The target is Germin-like protein subfamily 3 member 2 from Arabidopsis thaliana.

Target sequence: SDPDPIQDFCIPKPVTSPYHDHHFSTNLPCKNSSEVTTEDFVFSGLKTAGNFTETGFATVPVGPENFPGLNTLGISFVRADLKPGSINPPHYHPRATEVAHLVKGRVYSGFVDSNNKVYAKVMEEGEMMVYPKGLVHFQMNVGDVTATIVGGLNSQNPGIQKIPSVVFGSGINEELLMKAFGLSLKQIGTLKKRFDPVMSNEH

Starting nanobody sequence: EVQLVESGGGLVQPGGSLTLSCAASGFTFKNYYSAWYRQAPGKKRELVAFIFELGFEIYMDSVKGRFTISRDNAKNSVYLQMNSLRAEDTAVYYCAAVRSGSDSYSWGQGTLVTVSS

This is the structural model for those sequences.
Amino acid sequence: SDPDPIQDFCIPKPVTSPYHDHHFSTNLPCKNSSEVTTEDFVFSGLKTAGNFTETGFATVPVGPENFPGLNTLGISFVRADLKPGSINPPHYHPRATEVAHLVKGRVYSGFVDSNNKVYAKVMEEGEMMVYPKGLVHFQMNVGDVTATIVGGLNSQNPGIQKIPSVVFGSGINEELLMKAFGLSLKQIGTLKKRFDPVMSNEH
Amino acid sequence: EVQLVESGGGLVQPGGSLTLSCAASGFTFKNYYSAWYRQAPGKKRELVAFIFELGFEIYMDSVKGRFTISRDNAKNSVYLQMNSLRAEDTAVYYCAAVRSGSDSYSWGQGTLVTVSS
């Protein structure tokens, strides 16, 4: 999914301008090898959960932005934590397959294939599940403790499309949505308000 | 406070059927997810069946096709219909409920199901 690397690694130079840093134009945007240290290849942020939303879902995304050693290496990671009864709603990664490992807890999870067939299981602690690139998948903690999932993705920038936000929070025309879902204008309006984007992620 | 009371447990022969009931007080099942768990002696408590607030049902493979979970929001109750019972289904069965984002389930006291020839 990502292009093959042409060198062992590329640790990005820090951004030095409020606009675009032009270090990409004539020189490689990588640190000089004398400036690279072991710490560029180590990330400690997966040791703890991220900040939980009000719905009990937390993530720690891991990519070149916070783990510079991953830059150009075609891999990223995510840690997700789910309180009991919480969900990671239906979503997909346009540019990557994900393999998730259930570190702790019990999670109902699955994906939907191109024939609209659901492949889902209650995952037990220690199990792994694959979510093929571009396919909608979901997770729900059906256990009695906070669940922890670590996922590896085969792109350093996998992208994400959260289905409720994409459909109701992106600005798709209301009449189109009414016809597509067979719903009234009031119902569509309620959904659009619920998933209206704030400065960050949807709720 | 939130209370869950299970009933309907008992002794039944293999191949038999039993219906468990769970009545809630101190809250309504609306906006809650509900589940049945079971714990056999010396084993960890395990999920049996889970029902979403709108009625979608999830079953563990060990009971799929034999057990049916249901809910009646008007009676503020959740049920587990157990058919084709096997000896390995012997356990204390617990009703549970959780609001999304809470730190833990609310649990009932449990009801014993014994499947013995």
């Amino acid at each position: 999914s990502d292009p093959d690397p042409i060198q062992d690694f590329c640790i990005p130079k820090p951004v030095t301008s409020p606009y675009h840093d032009h270090h990409f134009s004539t020189n490689l945007p990588c640190k000089n090898s004398s400036e690279v240290t072991t710490e560029d290849f180590v990330f400690s942020g997966l040791k703890t959960a991220g900040n939980f939303t009000e719905t009990g879902f937390a993530t720690v995304p891991v990519g070149p932005e916070n783990f510079p050693g991953l830059n150009t290496l075609g891999i990223s990671f995510v840690r997700a934590d789910l309180k009991p009864g919480s969900i990671n709603p239906p979503h997909y990664h346009p540019r990557a397959t994900e393999v998730a490992h259930l570190v702790k807890g019990r999670v109902y999870s699955g994906f939907v294939d191109s024939n609209n067939k659901v492949y889902a299981k209650v995952m037990e602690e220690g199990e792994m599940m694959v979510y093929p690139k571009g396919l909608v998948h979901f997770q729900m903690n059906v256990g009695d403790v906070t669940a922890t999932i670590v996922g590896g993705l085969n792109s350093q920038n996998p992208g994400i499309q959260k289905i409720p936000s994409v459909v109701f929070g992106s600005g798709i025309n209301e009449e189109l949505l009414m016809k597509a879902f067979g719903l009234s204008l009031k119902q569509i309006g309620t959904l659009k308000k619920r998933f209206d984007p704030v400065m960050s992620n949807e709720h | 406070e939130v209370q869950l009371v299970e009933s309907g447990g008992g002794l039944v022969q293999p191949g038999g059927s039993l219906t468990l009931s769970c009545a809630a007080s101190g809250f309504t099942f609306k906006n809650y997810y509900s589940a049945w768990y079971r714990q056999a002696p010396g084993k960890k408590r395990e999920l049996v069946a889970f029902i979403f607030e709108l009625g979608f049902e999830i079953y563990m493979d060990s009971v799929k096709g034999r057990f049916t979970i249901s809910r009646d929001n008007a009676k503020n109750s959740v049920y587990l219909q157990m058919n084709s019972l096997r000896a390995e289904d012997t356990a204390v069965y617990y009703c549970a409920a959780v609001r999304s984002g809470s730190d833990s389930y609310s649990w009932g006291q449990g009801t014993l199901v014994t499947v013995s020839s």

Every structure and binding outcome described here comes from computation rather than experiment.

The first trial makes the replacements Y33→E in CDR1 and F50→V in CDR2 of the binder, numbered sequentially along its chain. The starting design serves as the current lead, and it has no reliable pose from which to read contacts. With these replacements, the binder is predicted to grip the target worse. The variant cannot be placed reliably either, so contacts do not explain the cost of exchanging two rings for an acid and a small aliphatic group.

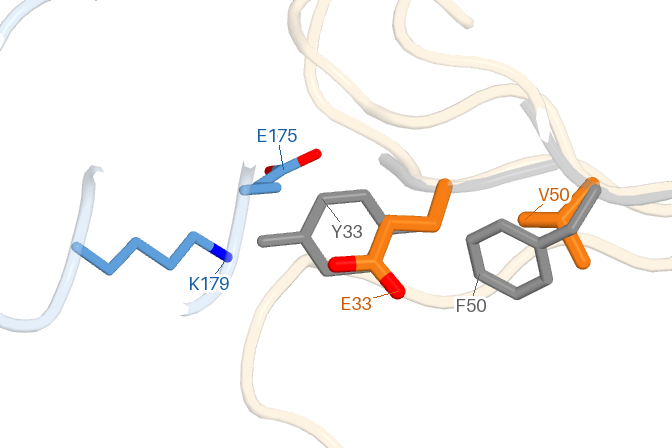
Y33→E and F50→V near target E175 and K179, with the old binder laid onto the new pose, old side chains in gray, new ones in orange and target residues in blue. Each close-up shows one of several predicted models, with close polar atoms joined by dashes; a bond that most other predictions lack is treated as absent in the text.

The second trial pairs Y33→H with R99→K in CDR3, again with no known contacts for the old residues. When these are applied, binding is expected to weaken. Histidine preserves a ring and lysine a positive charge, but the pose stays uncertain and offers no structural reason.

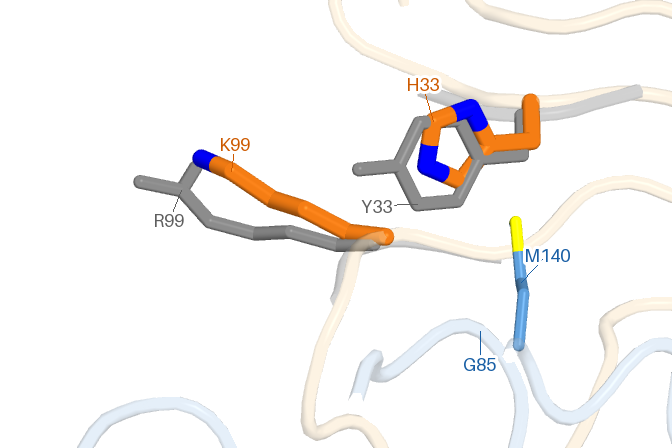
Y33→H and R99→K, with target G85 and M140.

The third trial combines Y33→T with F56→Y in CDR2, shrinking one side chain and adding a hydroxyl to another. The predicted change in binding is probably a decrease. Neither design has a dependable pose, and the starting sequence remains the current lead.

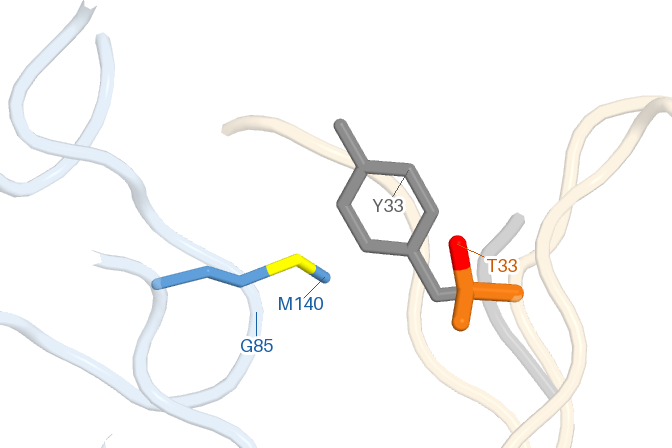
Y33→T, with target G85 and M140.

The fourth trial joins Y33→H to D103→F in CDR3, where the aspartate has no established partner. Compared with the current lead, the variant is predicted to bind better, and both replacements are carried forward. A defined pose emerges, with binder H33 against target M140 and binder F103 against target T55, G56 and K83. The phenyl ring plausibly covers the loop backbone and the lysine's hydrocarbon stem, although neither replacement is tested alone.

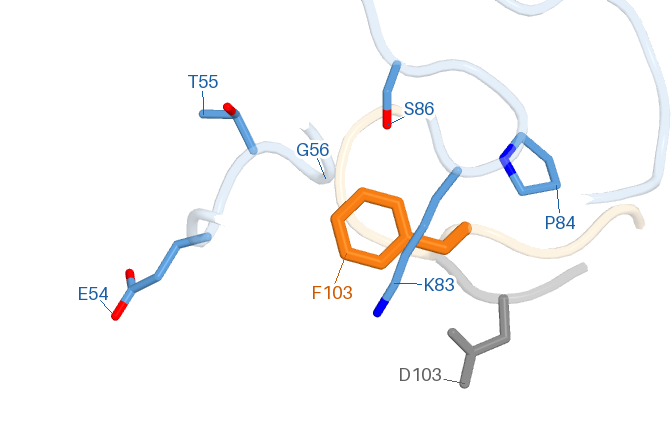
D103→F, with target E54, T55, G56, K83, P84 and S86.

The fifth trial introduces I58→M in CDR2 and S100→Q in CDR3. Binder I58 rests on target Y108, while S100 has no lasting partner. The binder bearing this pair is expected to stick far worse than the current lead. It no longer settles into a clear pose. A flexible methionine may fit the tyrosine ring less well than a branched isoleucine, but this trial cannot separate the two replacements.

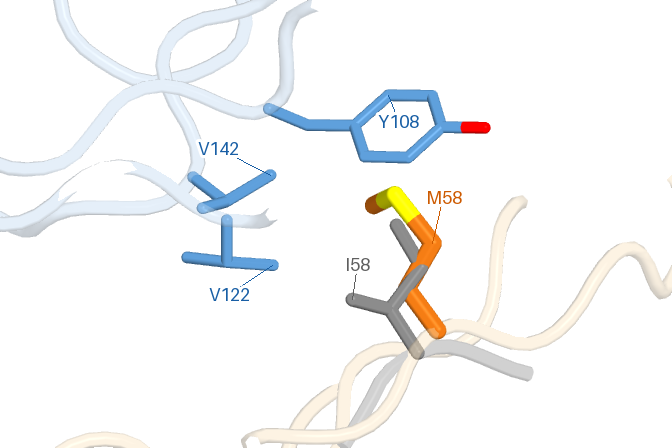
I58→M, with target Y108, V122 and V142.

The sixth trial couples I58→M with E53→K, reversing the charge of a CDR2 residue that makes no regular contact. With these replacements, the modelled grip is far worse. The pose is again lost, and the shared replacement directs suspicion toward the packing of binder I58 on target Y108.

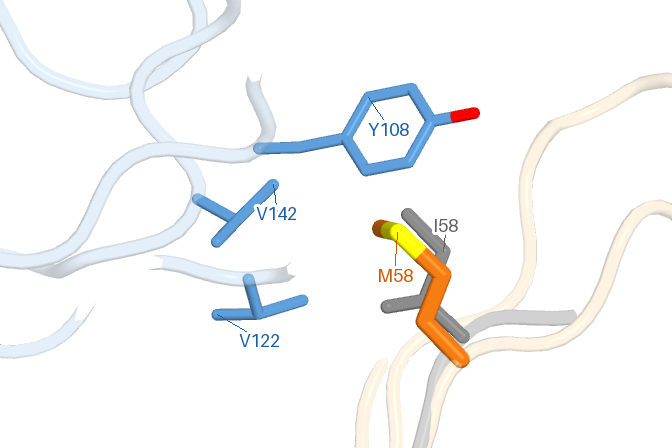
I58→M beside target Y108, V122 and V142.

The seventh trial makes H33→N and, in CDR3, Y105→F. Binder H33 lies against target M140. Binder Y105 lies against target P84, G143 and D144 and hydrogen bonds to the backbone of target V142 and G143. When the pair is applied, contact with the target is predicted to weaken. N33 only grazes the methionine, while F105 keeps target P84 and G143 but loses D144 and the hydrogen bonds. The missing hydroxyl is a likely cause, and thinner packing at position 33 may contribute.

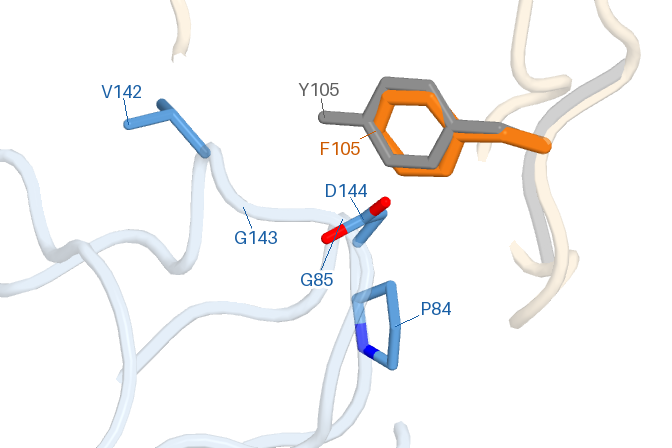
Y105→F, with target P84, G85, V142, G143 and D144.

The eighth trial combines S34→M, at a CDR1 position without a stable partner, with I58→M opposite target Y108. The computed change in binding is a large decrease, and the binder cannot be placed with confidence. Methionine at 58 has now fared badly beside three different companions, which suggests that shape matters there as well as hydrophobicity.

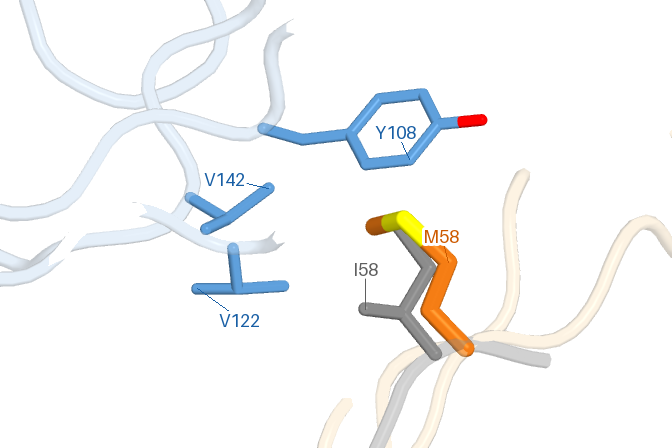
I58→M, shown with target Y108, V122 and V142.

The ninth trial enlarges two rings through H33→W and F103→Y. The histidine contacts target M140, and the phenylalanine target T55, G56 and K83. Set against the current lead, the variant is predicted to bind far worse. No trustworthy pose remains. Tryptophan may crowd the interface, or the new hydroxyl may be poorly accommodated, but there are no contacts to decide the matter.

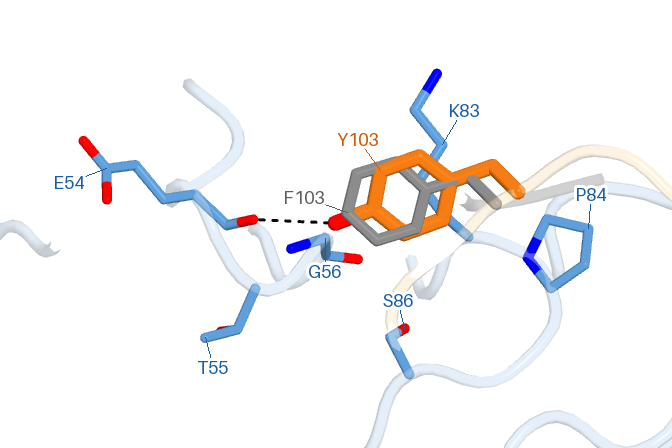
F103→Y, with target E54, T55, G56, K83, P84 and S86.

The tenth trial makes F50→W and F103→E. Binder F50 covers target M140 and V142, and F103 sits by target T55, G56 and K83. The resulting binder is expected to stick slightly worse than the current lead, which is retained. W50 keeps the same partners, and E103 forms a salt bridge with target K83. Binder V98, S100 and G101 gain contacts along target P84 and G85, while binder M60 leaves target E124 and binder Y105 leaves target P84. These gains and losses may nearly cancel.

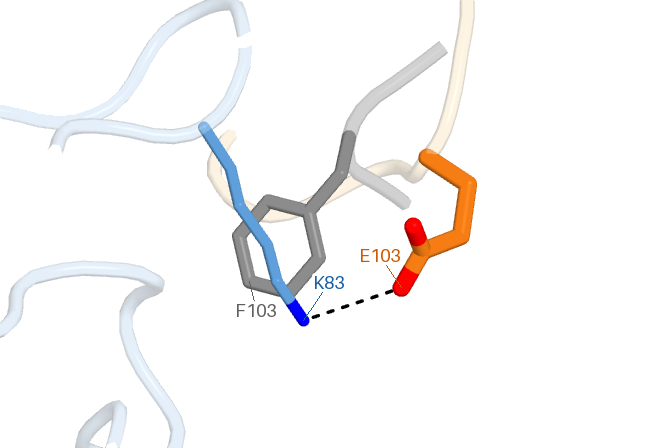
F103→E and target K83, with the old binder laid onto the new pose.

The eleventh trial introduces F50→V and Y105→T, removing the ring on target M140 and V142 and the ring on target P84, G143 and D144. With both replacements, the binder is predicted to grip far worse. Its placement becomes uncertain, plausibly because the short side chains cannot reach the surfaces and backbone groups that the aromatic residues engage.

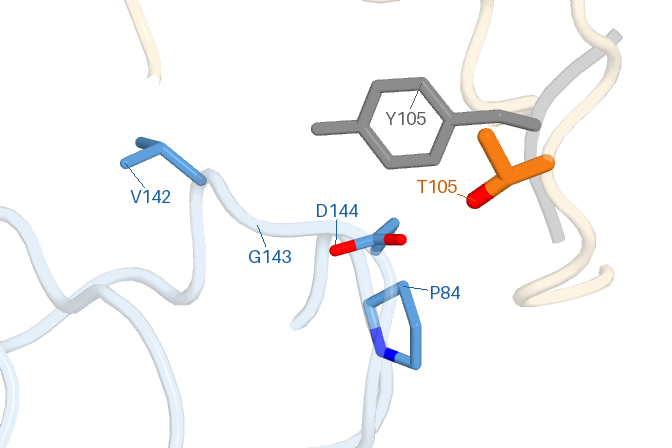
Y105→T, with target P84, V142, G143 and D144.

The twelfth trial pairs F52→M in CDR2 with S100→Q. Binder F52 leans on target M140, whereas S100 has no consistent contact. When these are applied, binding is expected to strengthen, and the variant becomes the current lead. M52 still meets target M140, Q100 finds no steady partner, and binder H33 gives up its packing on that methionine. A pliable side chain at 52 may fit more comfortably, but the contacts do not clearly explain the gain. The tolerance of Q100 here further implicates I58→M in the fifth trial.

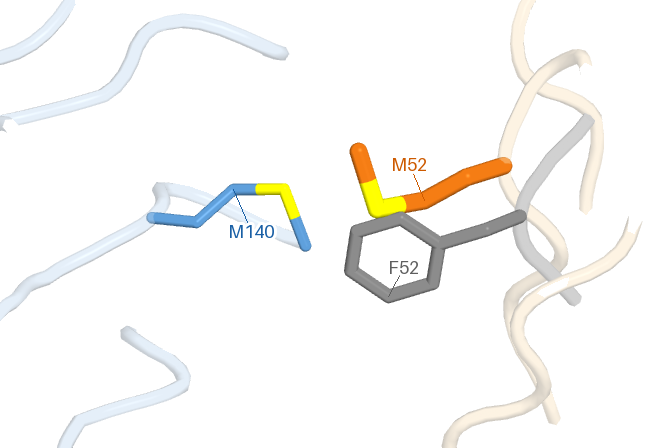
F52→M, with target M140.

The thirteenth trial makes H33→L and F103→T. Binder H33 now only brushes target G85, while F103 still covers target T55, G56 and K83. Predicted binding decreases. L33 settles against target G85 and binder G101 gains hydrogen bonds to target P84 and S86, but T103 scarcely reaches target K83 and P84, and binder Y105 loses its packing on that proline. Threonine may be a poor compromise, offering neither a broad surface nor a charge to pair with the lysine.

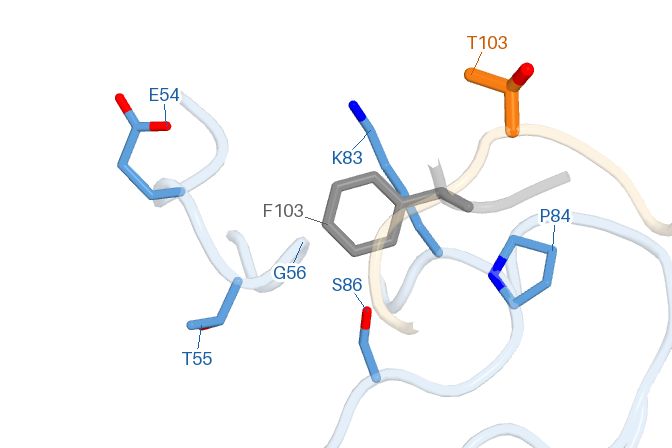
F103→T, with target E54, T55, G56, K83, P84 and S86.

The fourteenth trial alters CDR2 with M52→S and Y59→I. Binder M52 rests on target M140, and Y59 lightly touches target V122. Relative to the current lead, the variant's computed binding is far worse. Neither new residue holds a contact. Binder H33, F56 and I58 pick up packing, but in the framework Y37 loses its hydrogen bond to target V142 and M60 leaves target E124. Serine is probably too small and polar to cover target M140, although the replacement at 59 may share the cost.

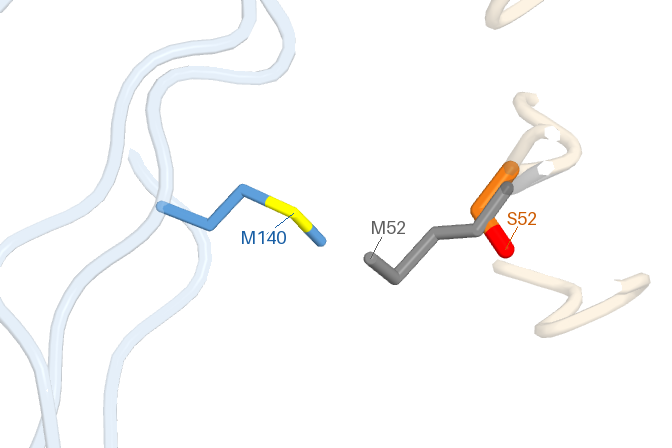
M52→S, with target M140.

The fifteenth trial combines Y59→M, at the edge of target V122, with F103→D, which restores the starting residue where the ring meets target T55, G56 and K83. The binder bearing both is predicted to stick slightly better than the current lead and takes its place. M59 has no persistent contact, while D103 forms a salt bridge with target K83. Binder H33 now packs against target G85 and hydrogen bonds to its backbone, and binder Q100 reaches target T55, though binder M60 leaves target E124. Charge pairing and these neighbouring contacts may together compensate for the ring. Since the starting design also has D103, its value appears to depend on the surrounding residues.

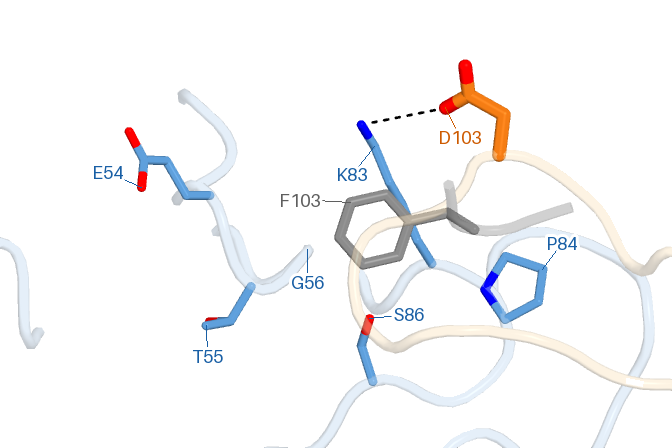
F103→D, with target E54, T55, G56, K83, P84 and S86.

The sixteenth trial applies I58→M and D103→F, affecting the packing on target Y108 and the salt bridge to target K83. With this pair, the expected grip is far worse, and no clear pose survives. Phenylalanine at 103 is compatible with earlier leads, so the recurring methionine is the likelier cause.

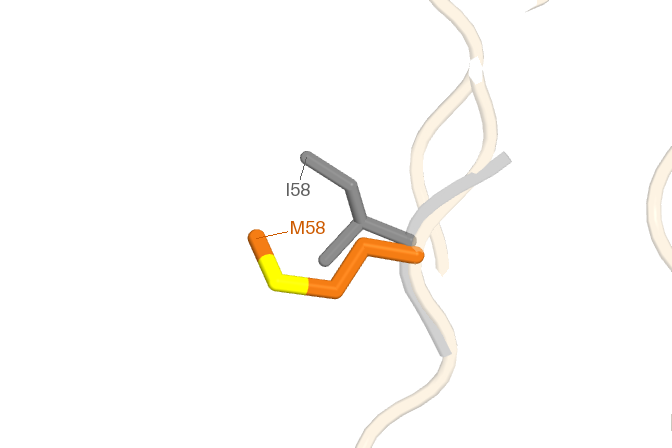
I58→M, with the old binder laid onto the new pose and no target residue near enough to draw.

The seventeenth trial makes Q100→L and G101→W in CDR3. Binder Q100 lies against target T55, G85 and S86 and hydrogen bonds to the T55 backbone, while the backbone of binder G101 bonds to target S86. When both are applied, modelled binding weakens greatly. The pose becomes unreliable. Leucine lacks glutamine's hydrogen-bonding amide, and tryptophan may obstruct the close approach that glycine allows, so either could be responsible.

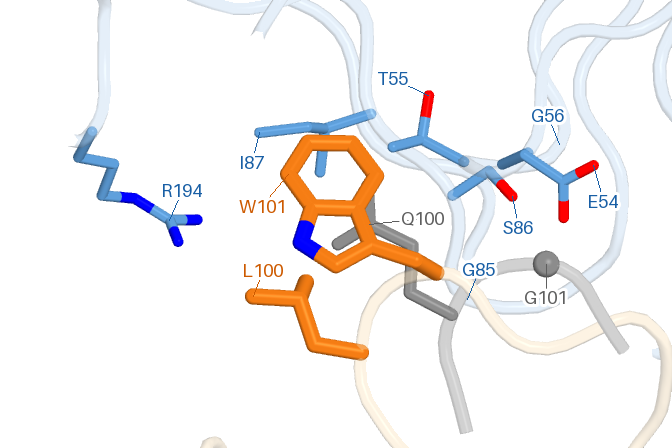
G101→W and Q100→L, with target E54, T55, G56, G85, S86, I87 and R194.

The eighteenth trial pairs M52→W, opposite target M140, with Q100→G, which removes the side chain on target T55, G85 and S86. Weighed against the current lead, the variant is predicted to bind far worse. W52 spreads over target G85, I87 and M140, and binder F56, I58 and G101 gain contacts. However, G100 only skims the surface and loses the bond to target T55, binder H33 loses its bond to target G85, and binder F50 leaves target M140. The added packing apparently fails to repay these losses.

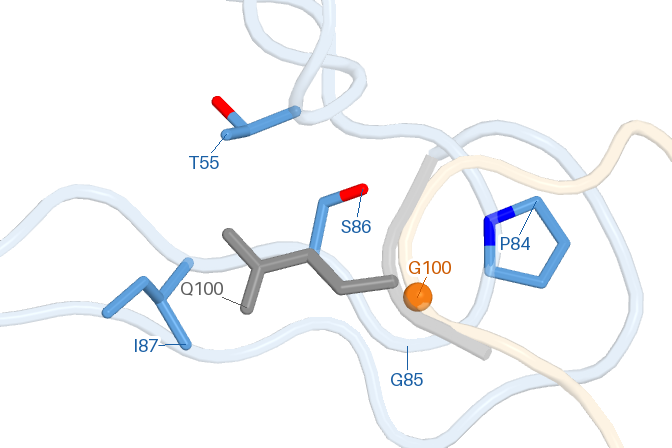
Q100→G, with target T55, P84, G85, S86 and I87.

The best design overall is that of the fifteenth trial, which differs from the start by Y33→H, F52→M, Y59→M and S100→Q. It is predicted to bind far better than the starting nanobody, with moderate confidence in the modelled interface.

Final sequence: EVQLVESGGGLVQPGGSLTLSCAASGFTFKNYHSAWYRQAPGKKRELVAFIMELGFEIMMDSVKGRFTISRDNAKNSVYLQMNSLRAEDTAVYYCAAVRQGSDSYSWGQGTLVTVSS

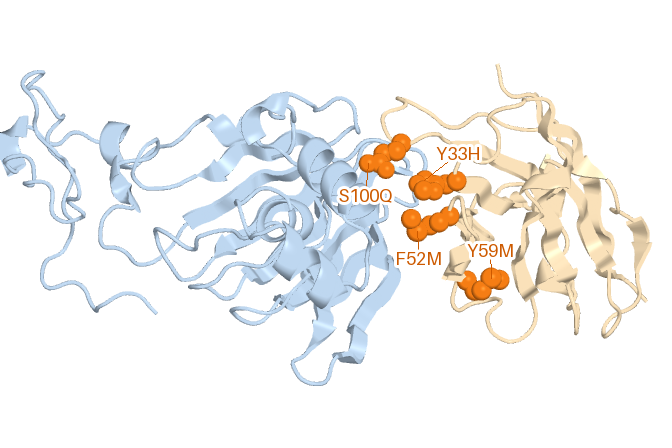
The whole final complex, with the target in pale blue, the binder in pale orange and the side chains that differ from the start as orange spheres.

The predictions favor a binder that lays well-fitted hydrophobic side chains across the target's strands and the adjoining loop. Binder F56 and I58 meet target Y108, a medium-sized nonpolar residue at 52 meets target M140, and an aromatic residue at 50 covers target M140 and V142. The framework extends this surface, with L47 on target R106 and V142, M60 on target V122 and W107 on target D144.

Around the target's loops, the predictions favor hydrogen bonds, largely to backbone. These run from histidine at binder position 33 to target G85, from glutamine at 100 to target T55, from glycine at 101 to target S86, and from tyrosines at 37 and 105 to target V142, with Y105 also bonding to target G143. Position 103 accepts phenylalanine packed against target K83 or, in the final setting, aspartate paired with it.

The predictions most consistently disfavor methionine at 58. They also argue against removing the hydroxyl or ring at 105, valine at 50, serine or tryptophan at 52, tryptophan at 33 or 101, threonine or tyrosine at 103, and leucine or glycine at 100. Because every trial changes two residues, each of these preferences remains an inference.